Nanobody variants against a Bradyrhizobium DUF3253 domain-containing protein

The target, a DUF3253 domain-containing protein from Bradyrhizobium: MTNETPGEAPTFDSTLRWDEVELPSPIAESDLDDVLFSVMQPQWRKTAMILVKADERCRERSWPIGLAVLAARVQALAEAGRIDHQGELRYWRFSEVRLKP

The starting binder, a nanobody: QVQLVESGGGLVQAGGSLRLSCAASGSTSRIDIMGWYRQAPGKQRELVAAIFNGGNTFYGDFVKGRFTISRGNAKNTVYLQMNSLSVEDTAVYYCAAYDINAVTGSGGYWGQGTQVTVSS

This is the structural model for those sequences.
């Protein structure tokens, strides 16, 4: 059976929003932003790729930050105009992000 | 919990090929992304390739054209076909699997790694 089922709405990869997130101390919002910017490029990259790269950087720092939290922060950055995006960011496979030129 | 078992690593001559395999077992129903990272001595662990259950694939910039990630008939198995290998590809290769809905803690599971050594 294909992944596409007629008549059903697509399932988002995550719907967590940044205003629902409480970061564990002492990790600040700016700490996550630094990680996210460090794995983005001026060229378009799939959202899923950015999230996986950022997750590894969090693992290196022993930060207990999961993919859904990182995705919520990417959404917040895009809504604030701090990064460019195309496609629906809640579909990580079908959206892209980049650093603003 | 999810267990990942890699296989297919080894010694290969430059220009040669290897195929890595990774099988996931345990509570795999929430795993939506599987992939490969590598780590050479003195370097950060870097993304090689990843694949979604639906078939979309992503590759690290250094890979273009040489490696191919694929999923086996059983959805909990992924392969990495590595062609045109060079000494710079020498590293430990790690299988990773991700629960995309993880909110707390890392959503990633990791295998023990398999050594790939490319001799000149």
């Amino acid at each position: 059976m294909t992944n596409e089922t007629p008549g059903e709405a697509p399932t988002f990869d995550s719907t967590l929003r940044w205003d629902e997130v409480e970061l564990p101390s002492p990790i600040a919002e700016s700490d996550l932003d630094d990680v996210l910017f460090s794995v983005m490029q001026p060229q378009w990259r799939k959202t899923a790729m950015i999230l996986v790269k950022a997750d590894e950087r969090c693992r290196e720092r022993s930060w207990p930050i999961g993919l859904a939290v990182l995705a919520a922060r990417v959404q917040a950055l895009a809504e604030a105009g701090r990064i460019d995006h195309q496609g629906e960011l809640r579909y990580w496979r079908f959206s892209e992000v980049r650093l603003k030129p | 919990q999810v267990q990942l078992v890699e296989s297919g690593g080894g010694l290969v001559q430059a220009g040669g090929s290897l195929r890595l395999s990774c099988a996931a077992s345990g509570s795999t129903s929430r795993i939506d992304i599987m992939g490969w990272y590598r780590q050479a001595p003195g370097k950060q662990r870097e993304l090689v390739a990843a694949i979604f259950n639906g078939g979309n694939t992503f590759y690290g910039d250094f890979v273009k054209g040489r490696f191919t990630i694929s999923r086996g008939n059983a959805k909990n198995t992924v392969y990495l076909q590595m062609n045109s290998l060079s000494v710079e590809d020498t590293a430990v290769y790690y299988c990773a699997a991700y629960d995309i809905n993880a909110v707390t803690g890392s959503g990633g599971y990791w295998g023990q790694g398999t050594q790939v050594t490319v001799s000149s």

The site spans helical target residues, including Ala48, Val52, Asp55 and Leu67, and loops bearing Asp13, Pro64, Trp92 and Arg93. All structures and binding effects here are computed, not measured. Numbering runs sequentially along each chain and follows no antibody scheme. Each variant is made from, and compared with, the best binder so far, called the template.

Variant 1. In the binder's CDR3, Ile100 rests against target Asp13 and Trp92, while Thr104 grazes target Pro64. Is the nanobody a worse binder after I100V and T104P?

Result: Yes, it is predicted to bind worse, and no reliable pose emerges. Valine may offer Trp92 too little surface, or proline may distort the loop; the pairing leaves this open.

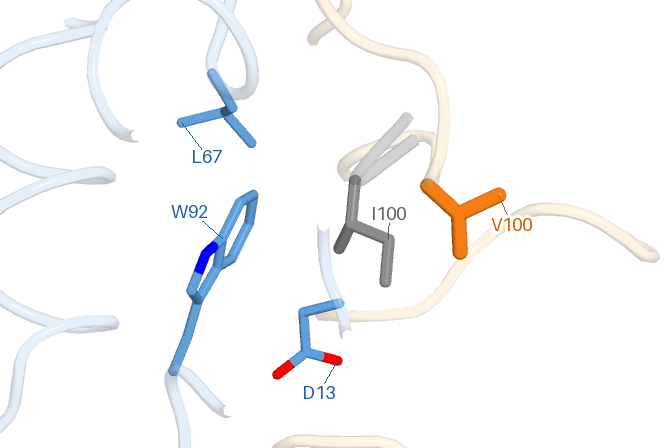
I100V near target Asp13, Leu67 and Trp92, with the old side chain gray, the new one orange and target residues blue. Dashes in these pictures mark polar contacts in a single prediction; the text follows the consensus of the predictions, so the two can differ.

Variant 2. Does I100R alone, replacing the isoleucine that meets target Asp13 and Trp92, reduce affinity?

Result: Yes, predicted affinity decreases, and the binder's placement becomes uncertain. Arginine could in principle pair with Asp13, but its long, charged side chain probably fits poorly beside Trp92.

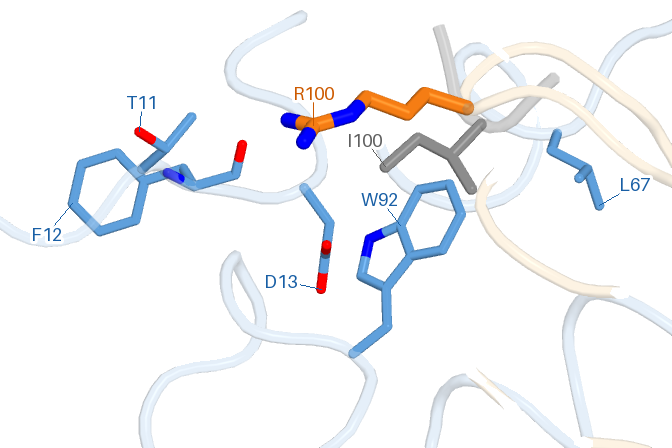
I100R with target Phe12, Asp13, Leu67 and Trp92.

Variant 3. In CDR2, Phe58 lies against target Lys46 and Ala48, and Tyr59 skims target Met49. Is there any binding penalty from F58E with Y59F?

Result: Yes, a penalty is predicted, with no dependable pose. Putting a charge in place of a packed aromatic ring seems the likelier cause, though neither mutation is tested alone.

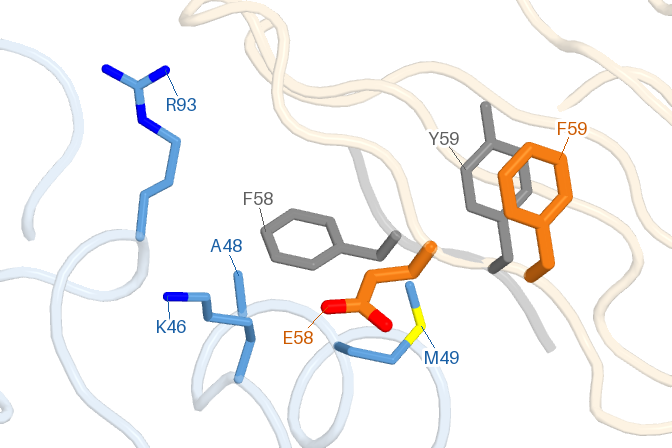
F58E and Y59F with target Lys46, Ala48, Met49 and Arg93.

Variant 4. Thr57 in CDR2 has no lasting contact with the target. Would T57D disrupt binding?

Result: No, it enhances predicted binding, and T57D enters the template. Asp57 makes no lasting contact either, but its neighbor Phe58 shifts from target Lys46 to Met49. The effect may be indirect; the contacts do not clearly explain it.

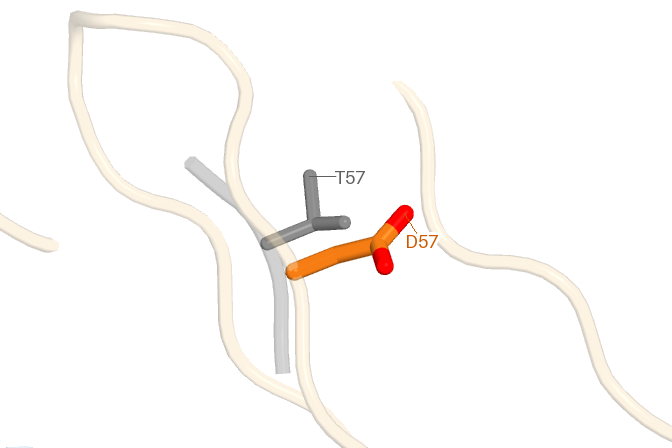
T57D, with no target residue close enough to be drawn.

Variant 5. Gly54 in CDR2 brushes target Arg93, and Tyr98 in CDR3 sits on target Val52 and Leu67. Does G54S with Y98F improve binding?

Result: No, modelled binding is far worse, and the binder cannot be placed with confidence. The lost tyrosine hydroxyl may matter near target Asp55, or serine may strain a turn that needs glycine.

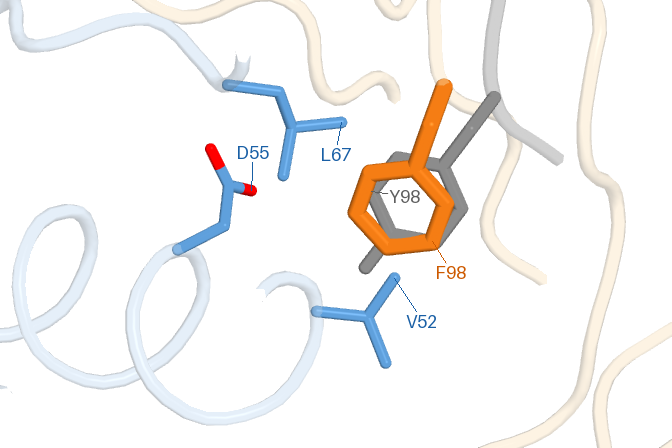
Y98F with target Val52, Asp55 and Leu67.

Variant 6. In CDR3, Ile100 still contacts target Asp13 and Trp92, while Gly108 has no consistent target partner. Could I100R with G108F boost binding?

Result: No, the pair is expected to reduce binding, and the pose is unresolved. I100R also loses alone, so the effect of Phe108 remains unclear.

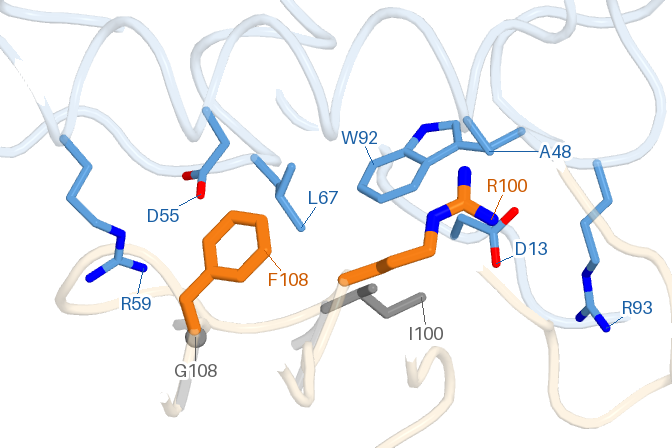
I100R and G108F with target Asp13, Asp55, Arg59 and Trp92.

Variant 7. Binder Phe58 leans on target Ala48 and Met49, and binder Ile100 on target Asp13 and Trp92. Is the nanobody a worse binder than the template after F58M and I100W?

Result: Yes, it is computed to bind worse. Met58 keeps only Met49, and Trp100 keeps only Trp92. Both replacements are hydrophobic, which suggests that shape also matters at one or both positions.

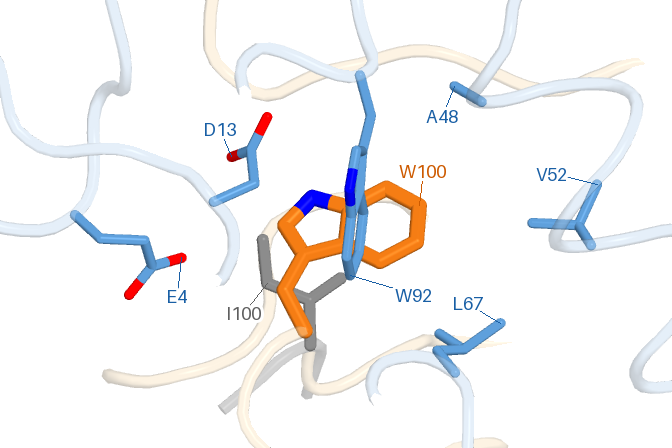
I100W with target Asp13, Val52, Leu67 and Trp92.

Variant 8. In CDR3, Thr104 has no stable contact in this template, and Ser106 lightly touches target Asp55, Arg59, Ile65 and Gly66. Do T104I and S106Y reduce affinity?

Result: No, predicted affinity seems steady, and the template stays. Ile104 grazes target Pro64, Tyr106 spreads over target Arg59, Ser62, Trp63 and Pro64, and binder Ala102 gains a backbone hydrogen bond with target Leu67. Added contact need not bring a predicted gain.

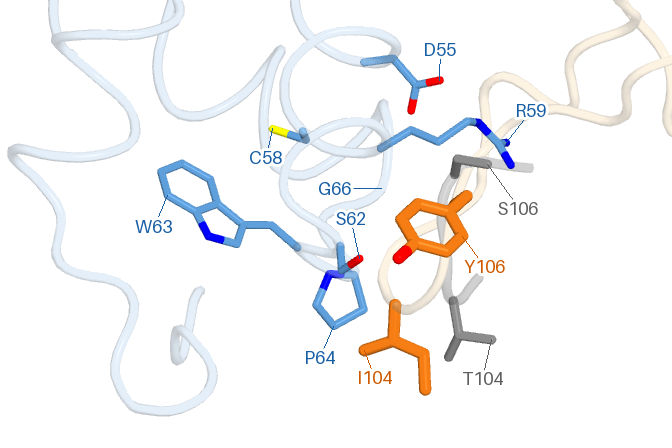
S106Y and T104I with target Arg59, Ser62, Trp63 and Pro64.

Variant 9. Ile33 in CDR1 just reaches target Val52, and Ile100 in CDR3 lies against target Asp13 and Trp92. Any binding penalty from I33L with I100P?

Result: None; the prediction is a bonus, and both mutations join the template. Leu33 still only skims Val52, Pro100 nestles against target Phe12 and Trp92, and binder Phe58 regains target Lys46. Proline's compact ring suits aromatic faces and may stiffen the loop, though Leu33 could share the credit.

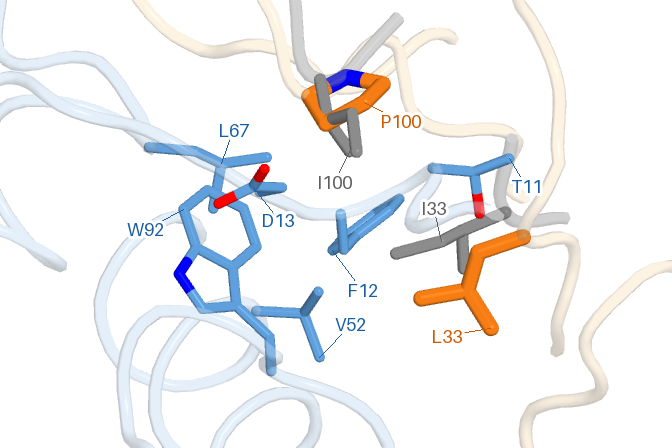
I100P and I33L with target Phe12, Asp13, Val52 and Trp92.

Variant 10. Binder Phe58 now covers target Lys46, Ala48, Met49 and Val52. Would F58R disrupt binding?

Result: Yes, predicted binding is severely disrupted, leaving no trustworthy pose. This largely nonpolar patch probably suits an aromatic ring better than a charge of either sign, and Lys46 may also repel arginine.

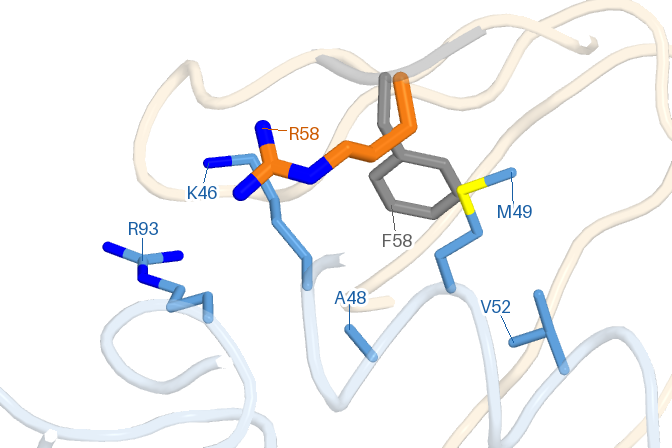
F58R with target Lys46, Ala48, Met49 and Val52.

Variant 11. Binder Tyr98 rests on target Val52, and binder Ser106 hydrogen-bonds to target Asp55. Does Y98A with S106T improve binding?

Result: No, it makes computed binding far worse, and the arrangement of the complex is uncertain. Alanine likely leaves a gap over Val52, although threonine's extra methyl could also disturb the bond to Asp55.

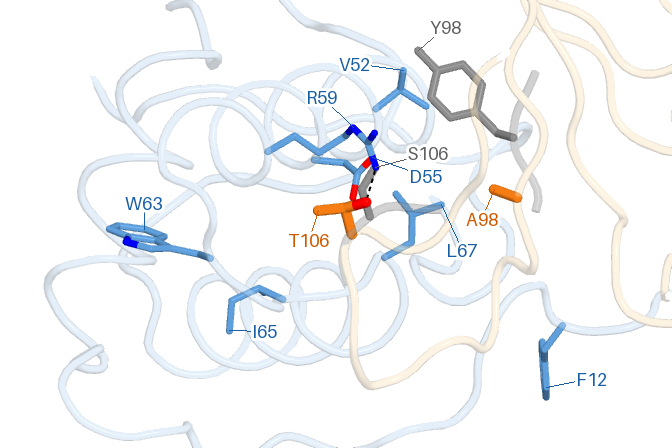
S106T and Y98A with target Val52, Asp55, Arg59 and Leu67.

Variant 12. In CDR3, Tyr98 contacts target Val52, while Gly105 brushes target Pro64, Ile65 and Gly66. Could Y98W with G105A strengthen binding?

Result: Yes, a boost is predicted, and both mutations are carried forward. Trp98 covers target Val52 and Leu67 and hydrogen-bonds to target Asp55, which loses its bonds to binder Ser106 and Gly107. Ala105 settles against Pro64. Elsewhere, binder Leu47 moves from target Met49 to Val52, and binder Asn56 and Val103 pick up target Arg93 and Val69, respectively. Tryptophan, like tyrosine but unlike phenylalanine or alanine, combines a ring with a hydrogen-bond donor, which may suit this spot.

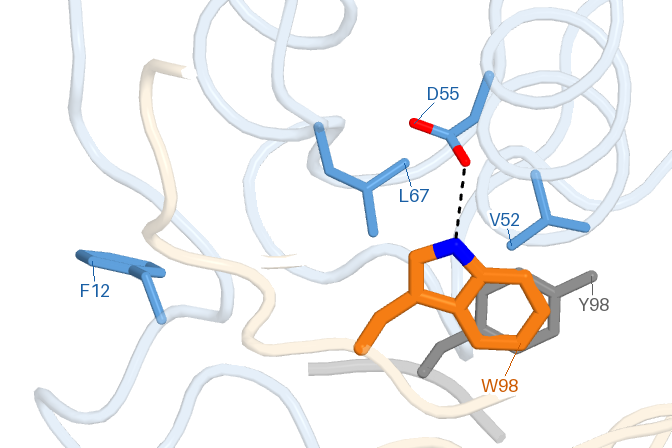
Y98W with target Phe12, Val52, Asp55 and Leu67.

Variant 13. Binder Ala105 presses on target Pro64. Is the nanobody a worse binder after the reversal A105G?

Result: Yes, modelled binding is worse. Gly105 forms a backbone hydrogen bond with target Gly66, but the packing against Pro64 goes, and binder Val103 loses target Val69. Alanine thus appears to contribute in its own right, perhaps through both packing and loop restraint.

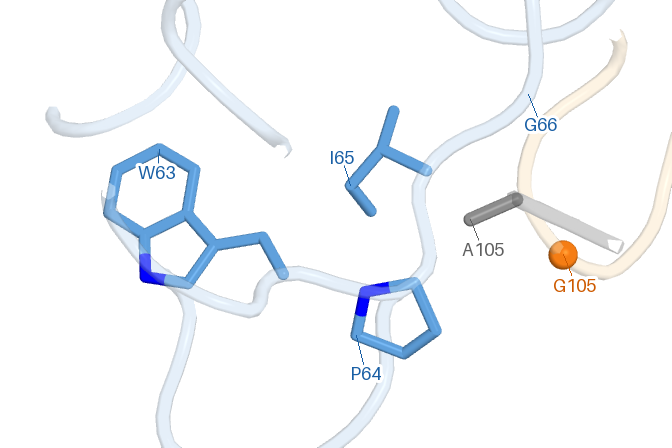
A105G with target Trp63, Pro64, Ile65 and Gly66.

Variant 14. Binder Thr104 makes only glancing contact with target Pro64, Ile65 and Gly66. Does T104G reduce affinity?

Result: Yes, computed affinity decreases. Gly104 holds no steady contact, and binder Asn56 and Val103 lose target Arg93 and Val69. A like-charge approach between binder Asp32 and target Asp13 also disappears, apparently without compensating. Glycine may leave CDR3 too flexible.

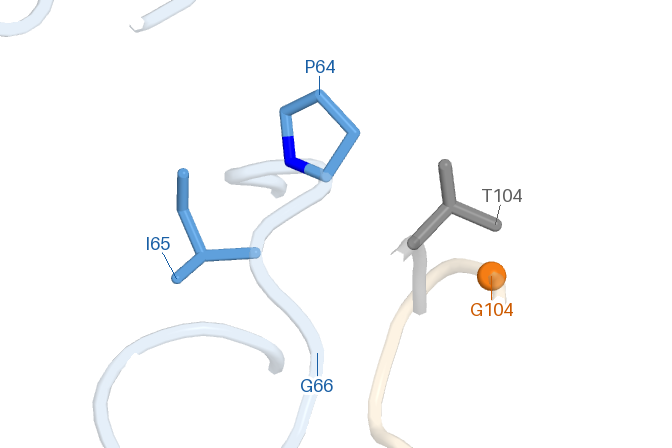
T104G with target Pro64, Ile65 and Gly66.

Variant 15. In CDR3, Asn101 grazes target Asp13, Ser14 and Ala68, and Thr104 skims target Pro64 through Gly66. Any binding penalty from N101H with T104S?

Result: None is predicted, and no bonus either, so the template stays. His101 lies against Asp13 and hydrogen-bonds to its backbone, while Ser104 keeps threonine's light contacts. Both may be tolerated, or their effects may cancel.

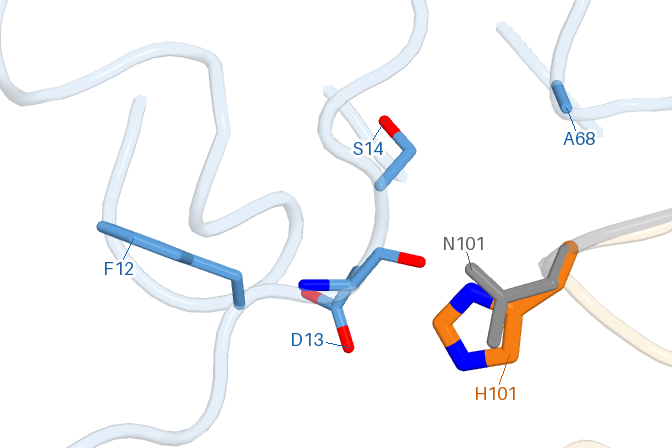
N101H with target Phe12, Asp13, Ser14 and Ala68.

Variant 16. Binder Pro100 sits against target Trp92. Would P100V disrupt binding?

Result: Yes, binding is predicted to weaken. Val100 still meets Trp92, so the contacts alone do not explain the loss. Proline's restraint of the backbone is a plausible reason for its advantage.

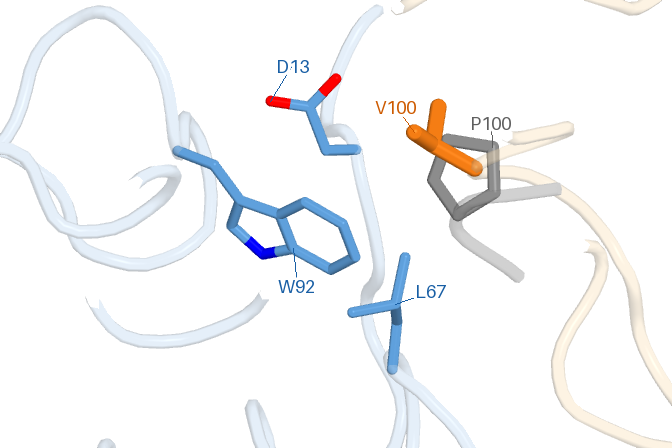
P100V with target Asp13, Leu67 and Trp92.

The best design overall is variant 12, which carries I33L, T57D, Y98W, I100P and G105A. It is predicted to bind far better than the start, and its interface is modelled with confidence.

Its sequence: QVQLVESGGGLVQAGGSLRLSCAASGSTSRIDLMGWYRQAPGKQRELVAAIFNGGNDFYGDFVKGRFTISRGNAKNTVYLQMNSLSVEDTAVYYCAAWDPNAVTASGGYWGQGTQVTVSS

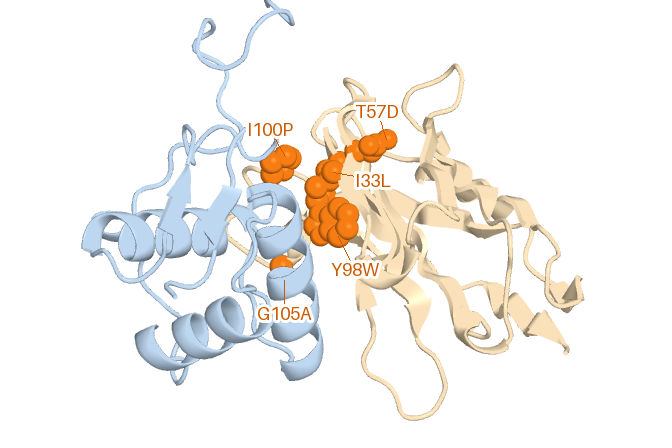
The whole final complex, with the target pale blue, the binder pale orange and side chains that differ from the start as orange spheres.

Against this target, the predictions favor aromatic residues over the helical face around target Val52. Binder position 58 does best with phenylalanine, spanning target Lys46, Ala48, Met49 and Val52. Binder position 98 seems to want a ring that can also donate a hydrogen bond to target Asp55, as tryptophan does, although it is never mutated alone.

Further along CDR3, they favor proline at 100 against target Trp92 and alanine at 105 against target Pro64. Between these, binder Ala102 and Val103 form backbone hydrogen bonds with target Gly66 through Ala68. Aspartate is preferred to threonine at binder position 57, for unclear reasons. Binder Tyr37, Gln44, Arg45, Leu47, Phe52, Asp61 and Trp110 also support the modelled interface but go untested.

The predictions argue against charge at binder position 58, arginine or valine at 100, and glycine at 104 or 105. Less certainly, they disfavor losing the ring or donor at 98, and they show no clear reward for extra contacts at 101 or 106.